The target was a bacterial RelE-like cytotoxic translational repressor from a toxin-antitoxin stability system.

Target sequence: MAYTSTVKYAPMSLVEMPEFTERAEELLSEEQCYELLTHIAQNPECGDVMPGTGGVRKLRWALAGKGKRGGARVIYYYHDRHMPILLITMYPKSAKRDLSQAEKNELKKLMPVLVTTYKSRRRGER

Starting binder sequence: MKLKIKDKNGKEVYVLRLKGKKKFSKEGLDAVLSLMLLVAKNEDEKIIKEYAKKYNFEVYKIYIEE

Here is the predicted structure of the unmutated complex.
Amino acid sequence: MAYTSTVKYAPMSLVEMPEFTERAEELLSEEQCYELLTHIAQNPECGDVMPGTGGVRKLRWALAGKGKRGGARVIYYYHDRHMPILLITMYPKSAKRDLSQAEKNELKKLMPVLVTTYKSRRRGER
Amino acid sequence: MKLKIKDKNGKEVYVLRLKGKKKFSKEGLDAVLSLMLLVAKNEDEKIIKEYAKKYNFEVYKIYIEE
Repeated sequence: MAYTSTVKYAPMSLVEMPEFTERAEELLSEEQCYELLTHIAQNPECGDVMPGTGGVRKLRWALAGKGKRGGARVIYYYHDRHMPILLITMYPKSAKRDLSQAEKNELKKLMPVLVTTYKSRRRGER
Repeated sequence: MKLKIKDKNGKEVYVLRLKGKKKFSKEGLDAVLSLMLLVAKNEDEKIIKEYAKKYNFEVYKIYIEE
């Protein structure tokens, strides 16, 4: 039980990858998307860390009028409050049960590089 | 319906949407890092819009209470 709280005071800015944007537009109204983005920005640790991905999180999100069977999964990355949240992809539960092992391995290789490079560029050492 | 959301009070938060067909790759990673730095630096909106035209992304705002 390493963390029980969310980022306080300042909601996190977000960066959307193209697959996330496309899927969210297919699955959510603008109002529903606003609710999702607001939730993640205020609660960056709300999703569960997916093993084997370098810290990528999966959030279970209910789709209006669909109940449990109509739910969706939101895949995103949160490192700390100094780095904007990366929204990676989204999919309905009915279309996909989990990321493939190849996808998880790709994320595991990329996330540490993302964090290291971001911290270096933020400090201006490069 | 996005316009009704813009009328709400709250903390202004940027959402940057990278467009295109690039998968999460080394080229996509660099674009993501650039977008993350823009939001983290609290850049001038004109600069963000110039970057959006050059690198094919949308700039989007949401307003969050707190």

All structures and binding effects described here were inferred by computation, not observed in experiments.

The first variant mutated the binder's first helix: Val32 to Arg, Leu33 to Tyr, Met36 to Tyr and Val39 to Tyr. It was predicted to weaken binding greatly relative to the starting design, which remained the parent. Met36 had nestled among target Val15, Met83, Pro84, Leu86, Leu114 and Tyr118, whereas Tyr36 only grazed Val15. Arg32 and Tyr39 found no lasting partners, Tyr33 lost target Thr117, Tyr118 and Arg121, and the binder shifted. The added bulk and charge were probably too much for this largely nonpolar surface.

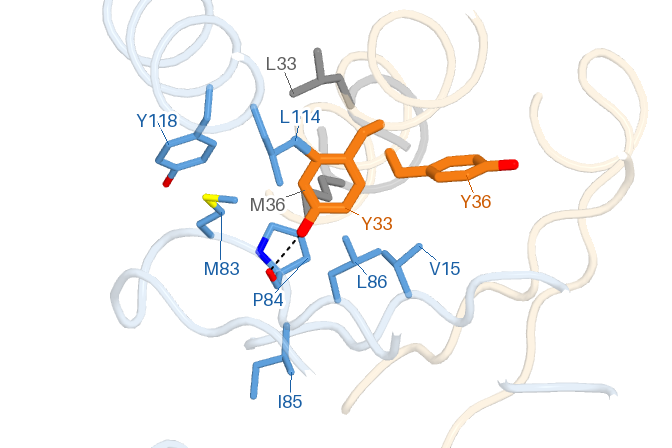
Leu33 to Tyr and Met36 to Tyr near target Val15, Leu86, Leu114 and Tyr118, with old side chains gray, new ones orange and target residues blue. Only one of the repeated predictions is pictured each time, with dashes for its possible hydrogen bonds; a bond that most other predictions lack is treated as absent in the text.

Phe24 to Leu with Glu66 to Phe was expected to hurt binding. From a binder loop, Phe24 had reached target Met17, Leu86, Leu107, Leu110 and Met111, while the smaller leucine kept only Met17. At the binder's C-terminus, Phe66 picked up target Tyr9, Ala10 and Pro11, apparently too little to make up for leaving that hydrophobic pocket underfilled.

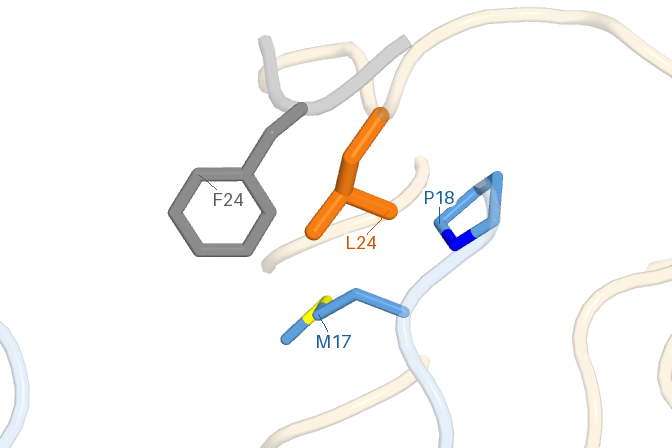
Phe24 to Leu beside target Met17 and Pro18, with the old binder laid onto the new pose.

In the binder's first strand, Leu16 to Phe and Arg17 to Lys were together predicted to be neutral, and the parent was kept. Phe16 preserved the backbone hydrogen bonds to target Leu14 and Glu16 that paired the two proteins' strands, and added contact with target Ser13 and Val15. Lys17 still lay against target Glu16 but lost arginine's salt bridge to it and the contact with target Thr21. Gains and losses may have canceled, or neither mattered much.

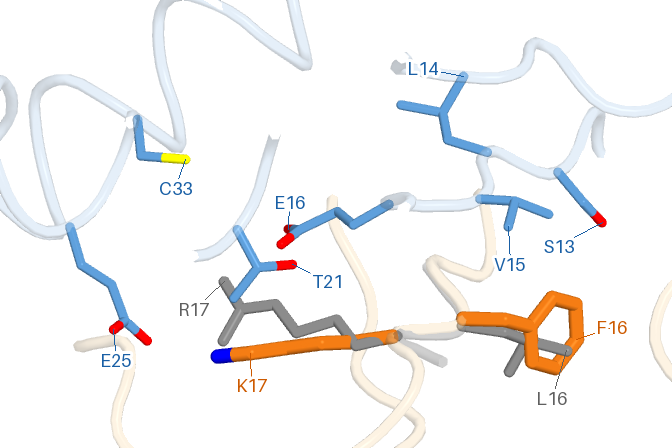
Leu16 to Phe and Arg17 to Lys with target Ser13, Val15, Glu16 and Thr21.

Ala40 to Ser and Lys41 to Asp, at the end of the first helix, were predicted to improve binding. Alanine had only brushed target Tyr118, but serine sat against it and formed a hydrogen bond, a good use of a small polar side chain beside a tyrosine. Neither residue at position 41 held a contact with the target. The serine was the likelier cause, though the charge reversal could have contributed. This variant became the parent.

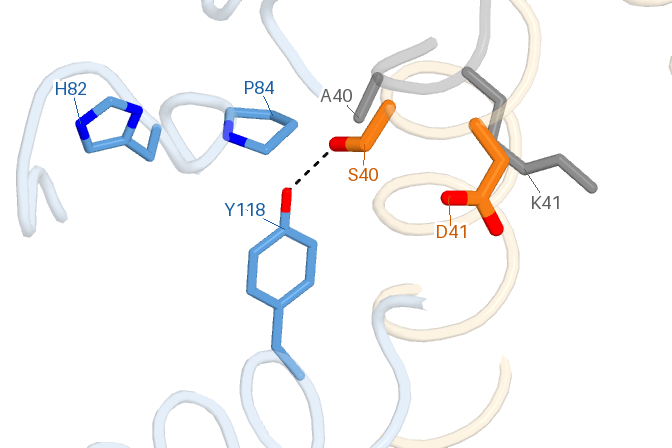
Ala40 to Ser and Lys41 to Asp near target His82, Pro84 and Tyr118.

A variant combining Leu16 to Ala, Leu18 to Met, Leu29 to Trp and Leu37 to Phe was predicted to impair binding severely. Ala16, Met18 and Phe37 kept their predecessors' partners. Where Leu29 had touched target Leu114, tryptophan also reached target Met17, Leu86, Leu107, Leu110 and Met111. That was the pocket used by binder Phe24, so crowding was possible, but the contacts did not clearly explain the loss.

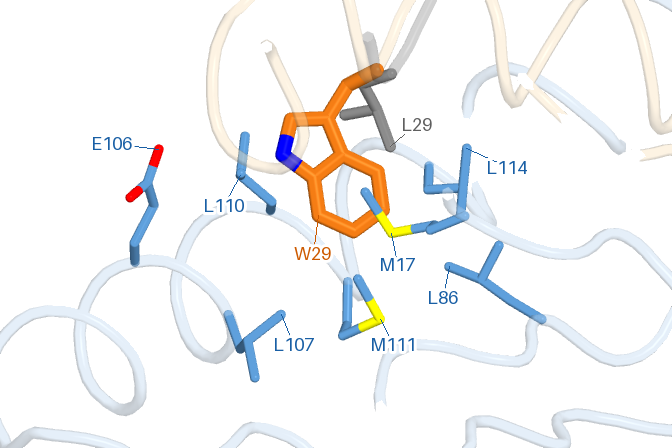
Leu29 to Trp among target Met17, Leu86, Leu107, Leu110, Met111 and Leu114.

Ile5 to Leu with Arg17 to Tyr was expected to hurt considerably. Position 5 gave up only a faint contact with target Tyr34. Tyr17 stayed against target Glu16 and Thr21 but could not form a salt bridge, and neighboring binder Leu18 lost its backbone hydrogen bond to target Glu16. Since the lysine variant had lost that salt bridge without apparent cost, disturbed strand pairing or the loss of positive charge was a more plausible explanation.

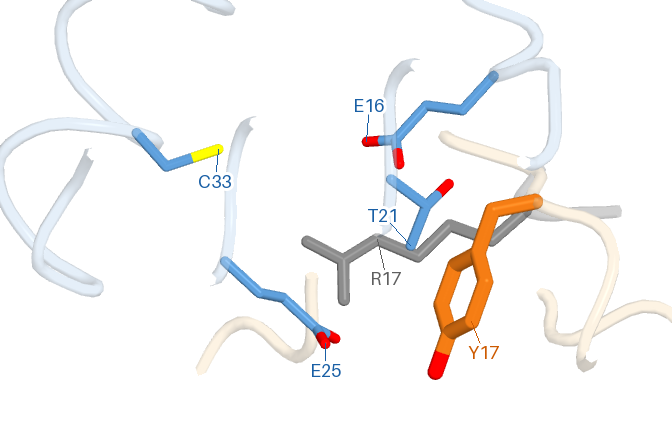
Arg17 to Tyr beside target Glu16, Thr21 and Glu25.

Leu16 to Phe, Val32 to Leu, Val39 to Thr and Lys49 to Glu were jointly predicted to be deleterious. Phe16 again added target Ser13 and Val15, Thr39 hydrogen-bonded to target Ser13, and position 49 stayed clear of the target. Leu32 reached target Val15 and Leu114, kept Leu86 and dropped Met17. Meanwhile binder Met36 lost target Leu86 and Leu114, and binder Leu33 lost target Tyr118, suggesting that the longer leucine made contacts at its neighbors' expense.

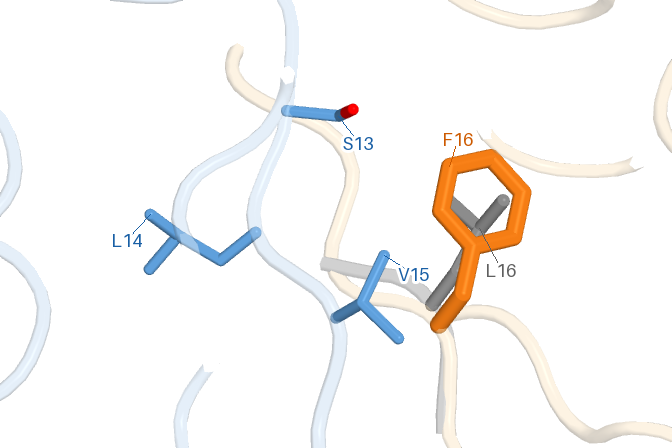
Leu16 to Phe beside target Ser13, Leu14 and Val15.

The next variant carried Ile5 to Ala, Leu33 to Ile, Leu35 to Phe and Ile64 to Phe, and was predicted to weaken binding sharply. Ile33 kept leucine's partners and added target Arg121, and Phe64 added target Pro11. However, Phe35 lost target Val15, and Ala5 lost the slight touch on target Tyr34. Binder Met36, Val39 and Ser40 also shed contacts, so the reshaped helix face may have seated less well.

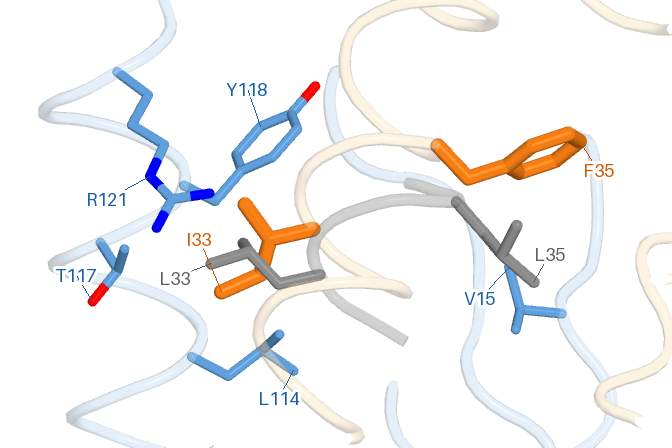
Leu33 to Ile and Leu35 to Phe with target Val15, Leu114, Thr117, Tyr118 and Arg121.

Lys2 to Arg with Lys23 to Leu was predicted to impair binding. Either residue at position 2 merely skimmed target Glu30. Lys23 had hardly reached target Met17, whereas leucine settled against target Met17, Ile88 and Leu110. Binder Phe24 lost Met17, and binder Ser40 no longer rested against target Tyr118. A second hydrophobic residue in this loop may have competed with Phe24.

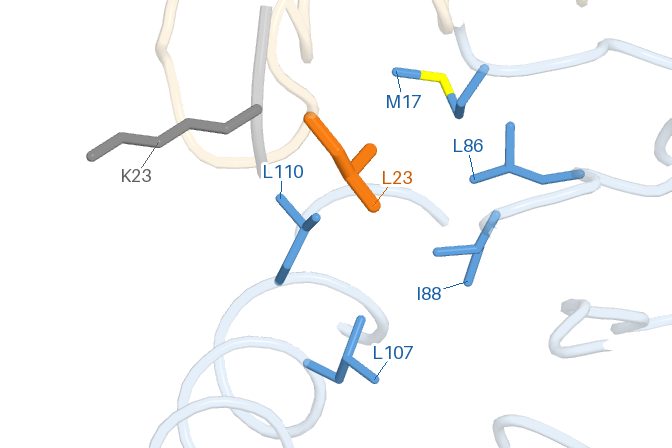
Lys23 to Leu near target Met17, Ile88 and Leu110, with the old binder laid onto the new pose.

Lys2 to Arg, Leu16 to Gln, Leu18 to Thr and Glu65 to Leu were together expected to hurt badly. The variant could not be placed reliably on the target, so its contacts were unknown. In the parent, positions 2 and 65 had been marginal, while both leucines paired with the target's strand and Leu18 also covered target Met17 and Pro18. Making both polar may have undermined that region.

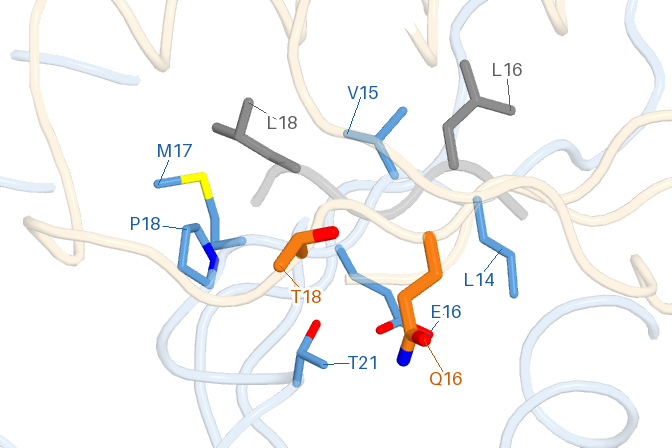
Leu18 to Thr and Leu16 to Gln near target Leu14, Glu16, Met17 and Pro18, with the variant laid onto the earlier design's pose.

Lys2 to Asn with Leu37 to Met was predicted to leave binding about unchanged, and was not carried forward. Asn2 lost a tenuous contact with target Glu30. Met37 lay against target Tyr118, Arg121 and Arg122 just as leucine had, consistent with either side chain suiting an aromatic ring and the aliphatic stems of arginines.

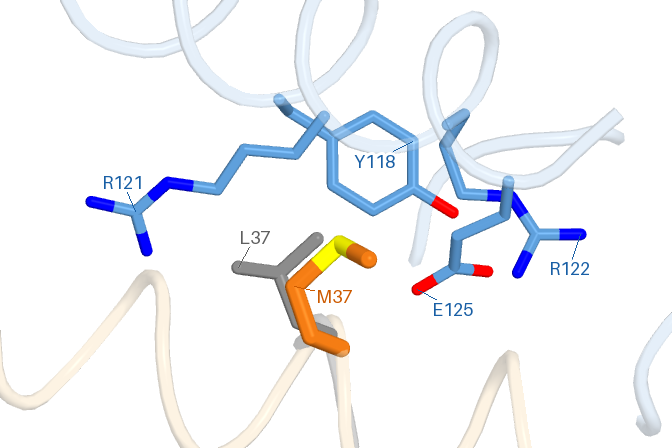
Leu37 to Met against target Tyr118, Arg121 and Arg122.

Ile5 to Lys, Lys21 to Arg, Ser34 to Asp and Glu66 to Gln were collectively predicted to strengthen binding. Their direct effects were small: Arg21 came just within reach of target Met17 and Pro18, Asp34 approached the oppositely charged target Arg121, and Lys5 and Gln66 had no persistent contacts. Elsewhere, binder Arg17 gained a salt bridge to target Glu25, and binder Lys23 gained one to target Glu19, despite nearing the like charge of target Arg97. Better charge pairing may have been responsible, though no single mutation could be credited. All four were carried into the new parent.

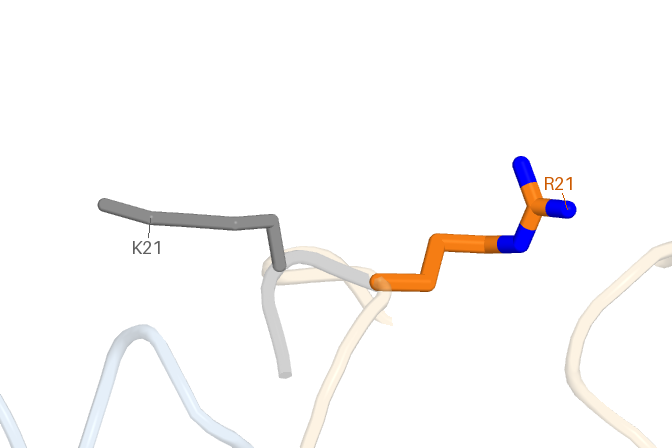
Lys21 to Arg, with no target residue close enough to be drawn.

A variant with Lys23 to Glu, Leu29 to Trp, Val39 to Ala and Lys61 to Ile was predicted to be strongly deleterious. Glu23 gave up the salt bridge to target Glu19. Trp29 traded leucine's contact with target Val113 for Met83, Pro84 and Thr117, and hydrogen-bonded to the backbone of target Leu114. Ala39 moved from target Ser13 to Pro11, and Ile61 lost a light contact with target Tyr34. The binder shifted and its Leu18 and Lys22 lost contacts, perhaps from the added bulk, the reversed charge or both.

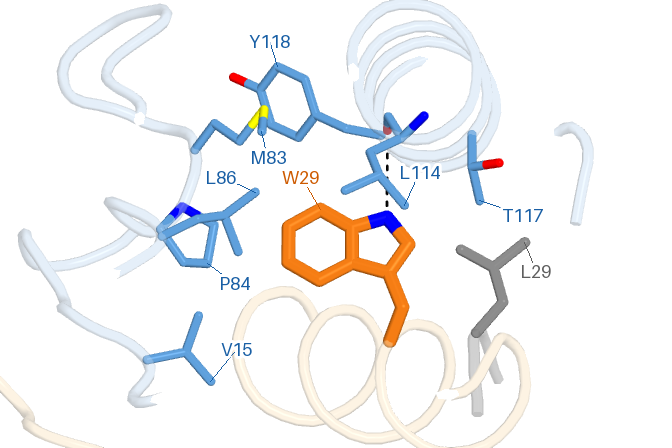
Leu29 to Trp near target Met83, Pro84, Leu114 and Thr117, with the old binder laid onto the new pose.

Lys6 to Ser, Lys11 to Ile, Leu16 to Phe and Met36 to Tyr were predicted to weaken binding substantially. Position 6 remained out of contact, Ile11 lost lysine's hydrogen bond to the backbone of target Ala10, and Phe16 behaved as before. This time Tyr36 kept methionine's partners, added target Val15 and hydrogen-bonded to the backbone of target Pro84. Yet binder Leu18, Lys22 and Lys23 lost their holds on target Met17, Pro18 and Glu19, respectively. The rigid ring may have fitted locally at a cost farther away.

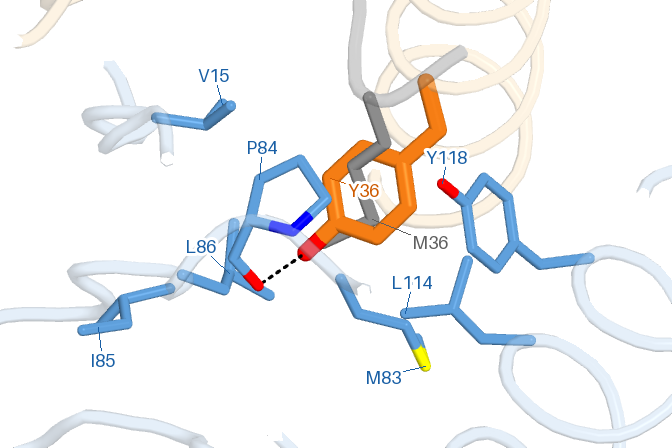
Met36 to Tyr among target Val15, Met83, Pro84, Leu114 and Tyr118.

Phe24 to Leu, now paired with Leu37 to Val, was expected to hurt. Val37 retained target Tyr118, Arg121 and Arg122, but Leu24 left the hydrophobic pocket and touched only target Pro18. Binder Leu18 also lost its backbone bond to target Glu16. Both Leu24 variants thus pointed to the pocket needing phenylalanine's size, although neither tested that mutation alone.

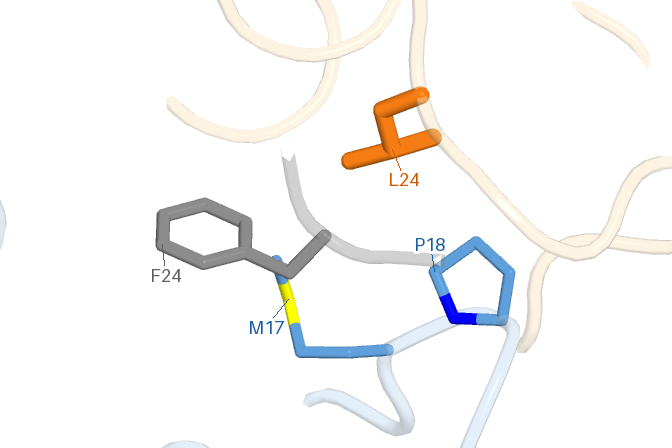
Phe24 to Leu beside target Met17 and Pro18, with the old binder laid onto the new pose.

Together, Lys4 to Glu, Lys11 to Leu, Leu33 to Thr and Glu43 to Thr were predicted to impair binding markedly. Positions 4 and 43 had no stable contacts before or after. Leu11 exchanged the hydrogen bond to target Ala10 for contact with target Pro11. The shorter, more polar Thr33 kept target Thr117 and Tyr118 but lost Leu114, plausibly loosening the hydrophobic center of the interface. A new salt bridge from binder Asp34 to target Arg121 did not compensate.

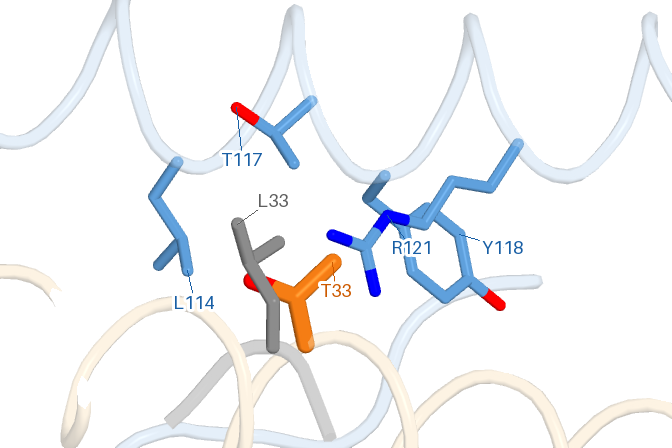
Leu33 to Thr near target Leu114, Thr117, Tyr118 and Arg121.

Leu16 to Ile with Tyr51 to Phe was predicted to be highly deleterious. Ile16 kept the strand's backbone bonds and added target Val15, while position 51, in the binder's second helix, stayed off the target. Binder Arg17 lost its salt bridge to target Glu25, and binder Lys22 lost target Pro18 and Glu19. The contacts at the mutated sites did not explain so large an effect, and altered packing within the binder was one possibility.

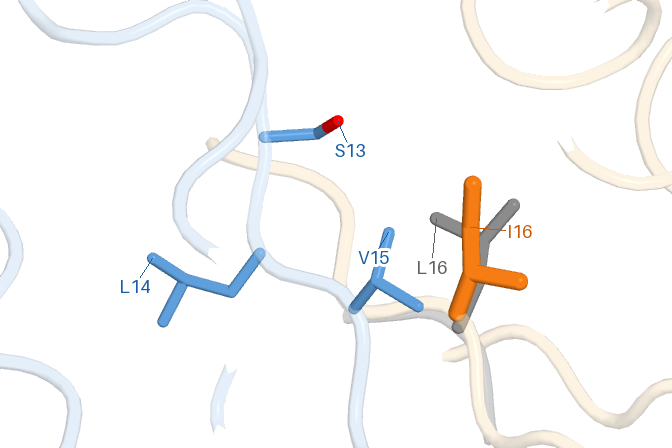
Leu16 to Ile beside target Ser13, Leu14 and Val15.

Tyr14 to Val, Arg17 to Thr, Val39 to Asn and Glu65 to Arg were expected to hurt binding greatly. No dependable bound arrangement emerged. In the parent, Tyr14 had paired with the backbone of target Leu14, Arg17 had bridged to target Glu16 and Glu25, Val39 had touched target Ser13, and Glu65 had grazed target Gln42. Removing the positive charge beside those glutamates was a reasonable suspect, but the mutations could not be separated.

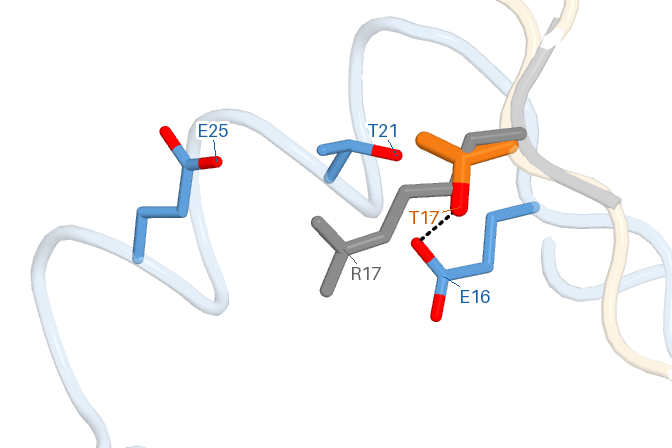
Arg17 to Thr near target Glu16, Thr21 and Glu25.

Leu16 to Thr with Ile62 to Tyr was predicted to weaken binding a great deal. Thr16 kept the backbone bond to target Leu14 but lost the one to target Glu16. In the binder's second strand, Tyr62 kept target Tyr34 and hydrogen-bonded to target Thr38, but lost isoleucine's nonpolar contact with target Leu37. The binder shifted, suggesting that the new hydrogen bond was a poor exchange for full strand pairing and a close hydrophobic fit.

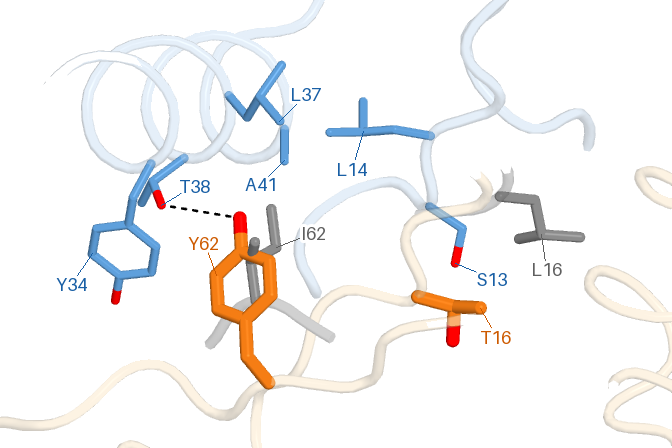
Ile62 to Tyr and Leu16 to Thr with target Leu14, Tyr34, Leu37 and Thr38.

The best design overall carried Ile5 to Lys, Lys21 to Arg, Ser34 to Asp, Ala40 to Ser, Lys41 to Asp and Glu66 to Gln. It was predicted to bind far better than the starting design, with a confidently modeled interface.

Final binder sequence: MKLKKKDKNGKEVYVLRLKGRKKFSKEGLDAVLDLMLLVSDNEDEKIIKEYAKKYNFEVYKIYIEQ

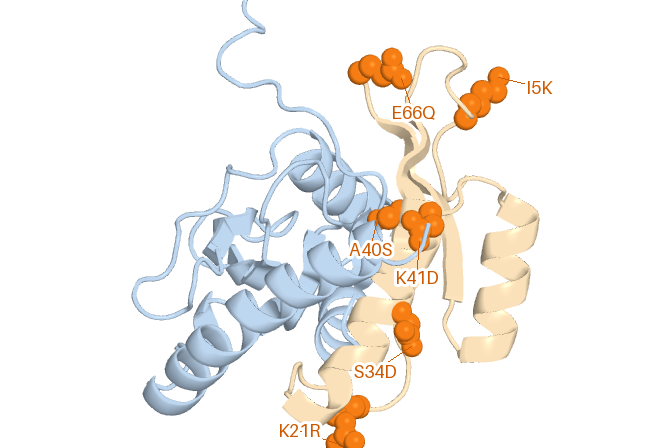
The whole final complex, with the target pale blue, the binder pale orange and the side chains that differ from the start as orange spheres.

For this target, the predictions favored a binder strand pairing with target Leu14 and Glu16 through the backbones of binder Tyr14, Leu16 and Leu18. Position 16 suited leucine and tolerated phenylalanine in one variant, and position 17 suited a positive side chain near target Glu16 and Glu25. They also favored a large aromatic, binder Phe24, in the pocket formed by target Met17, Leu86, Leu107, Leu110 and Met111. Along the helix, aliphatic Leu29, Val32, Leu33 and Met36 covered the surface around target Leu86, Leu114 and Tyr118, with leucine or methionine at position 37. Binder Ile62 and Ile64 added nonpolar contact along the target helix bearing Tyr34 and Thr38.

The predicted gains came with polar mutations around this core. The favored arrangement placed binder Ser40 at target Tyr118, binder Asp30 and Asp34 near target Arg121, and binder Lys22 and Lys23 near target Glu22 and Glu19. The predictions disfavored variants that put aromatics on the helix face, shrank Phe24, removed the positive charge at 17 or 23, or placed small, polar or beta-branched residues at 16, though each of these was tested only alongside other mutations. New contacts at a mutated site were a poor guide, since they often came with the loss of established ones elsewhere.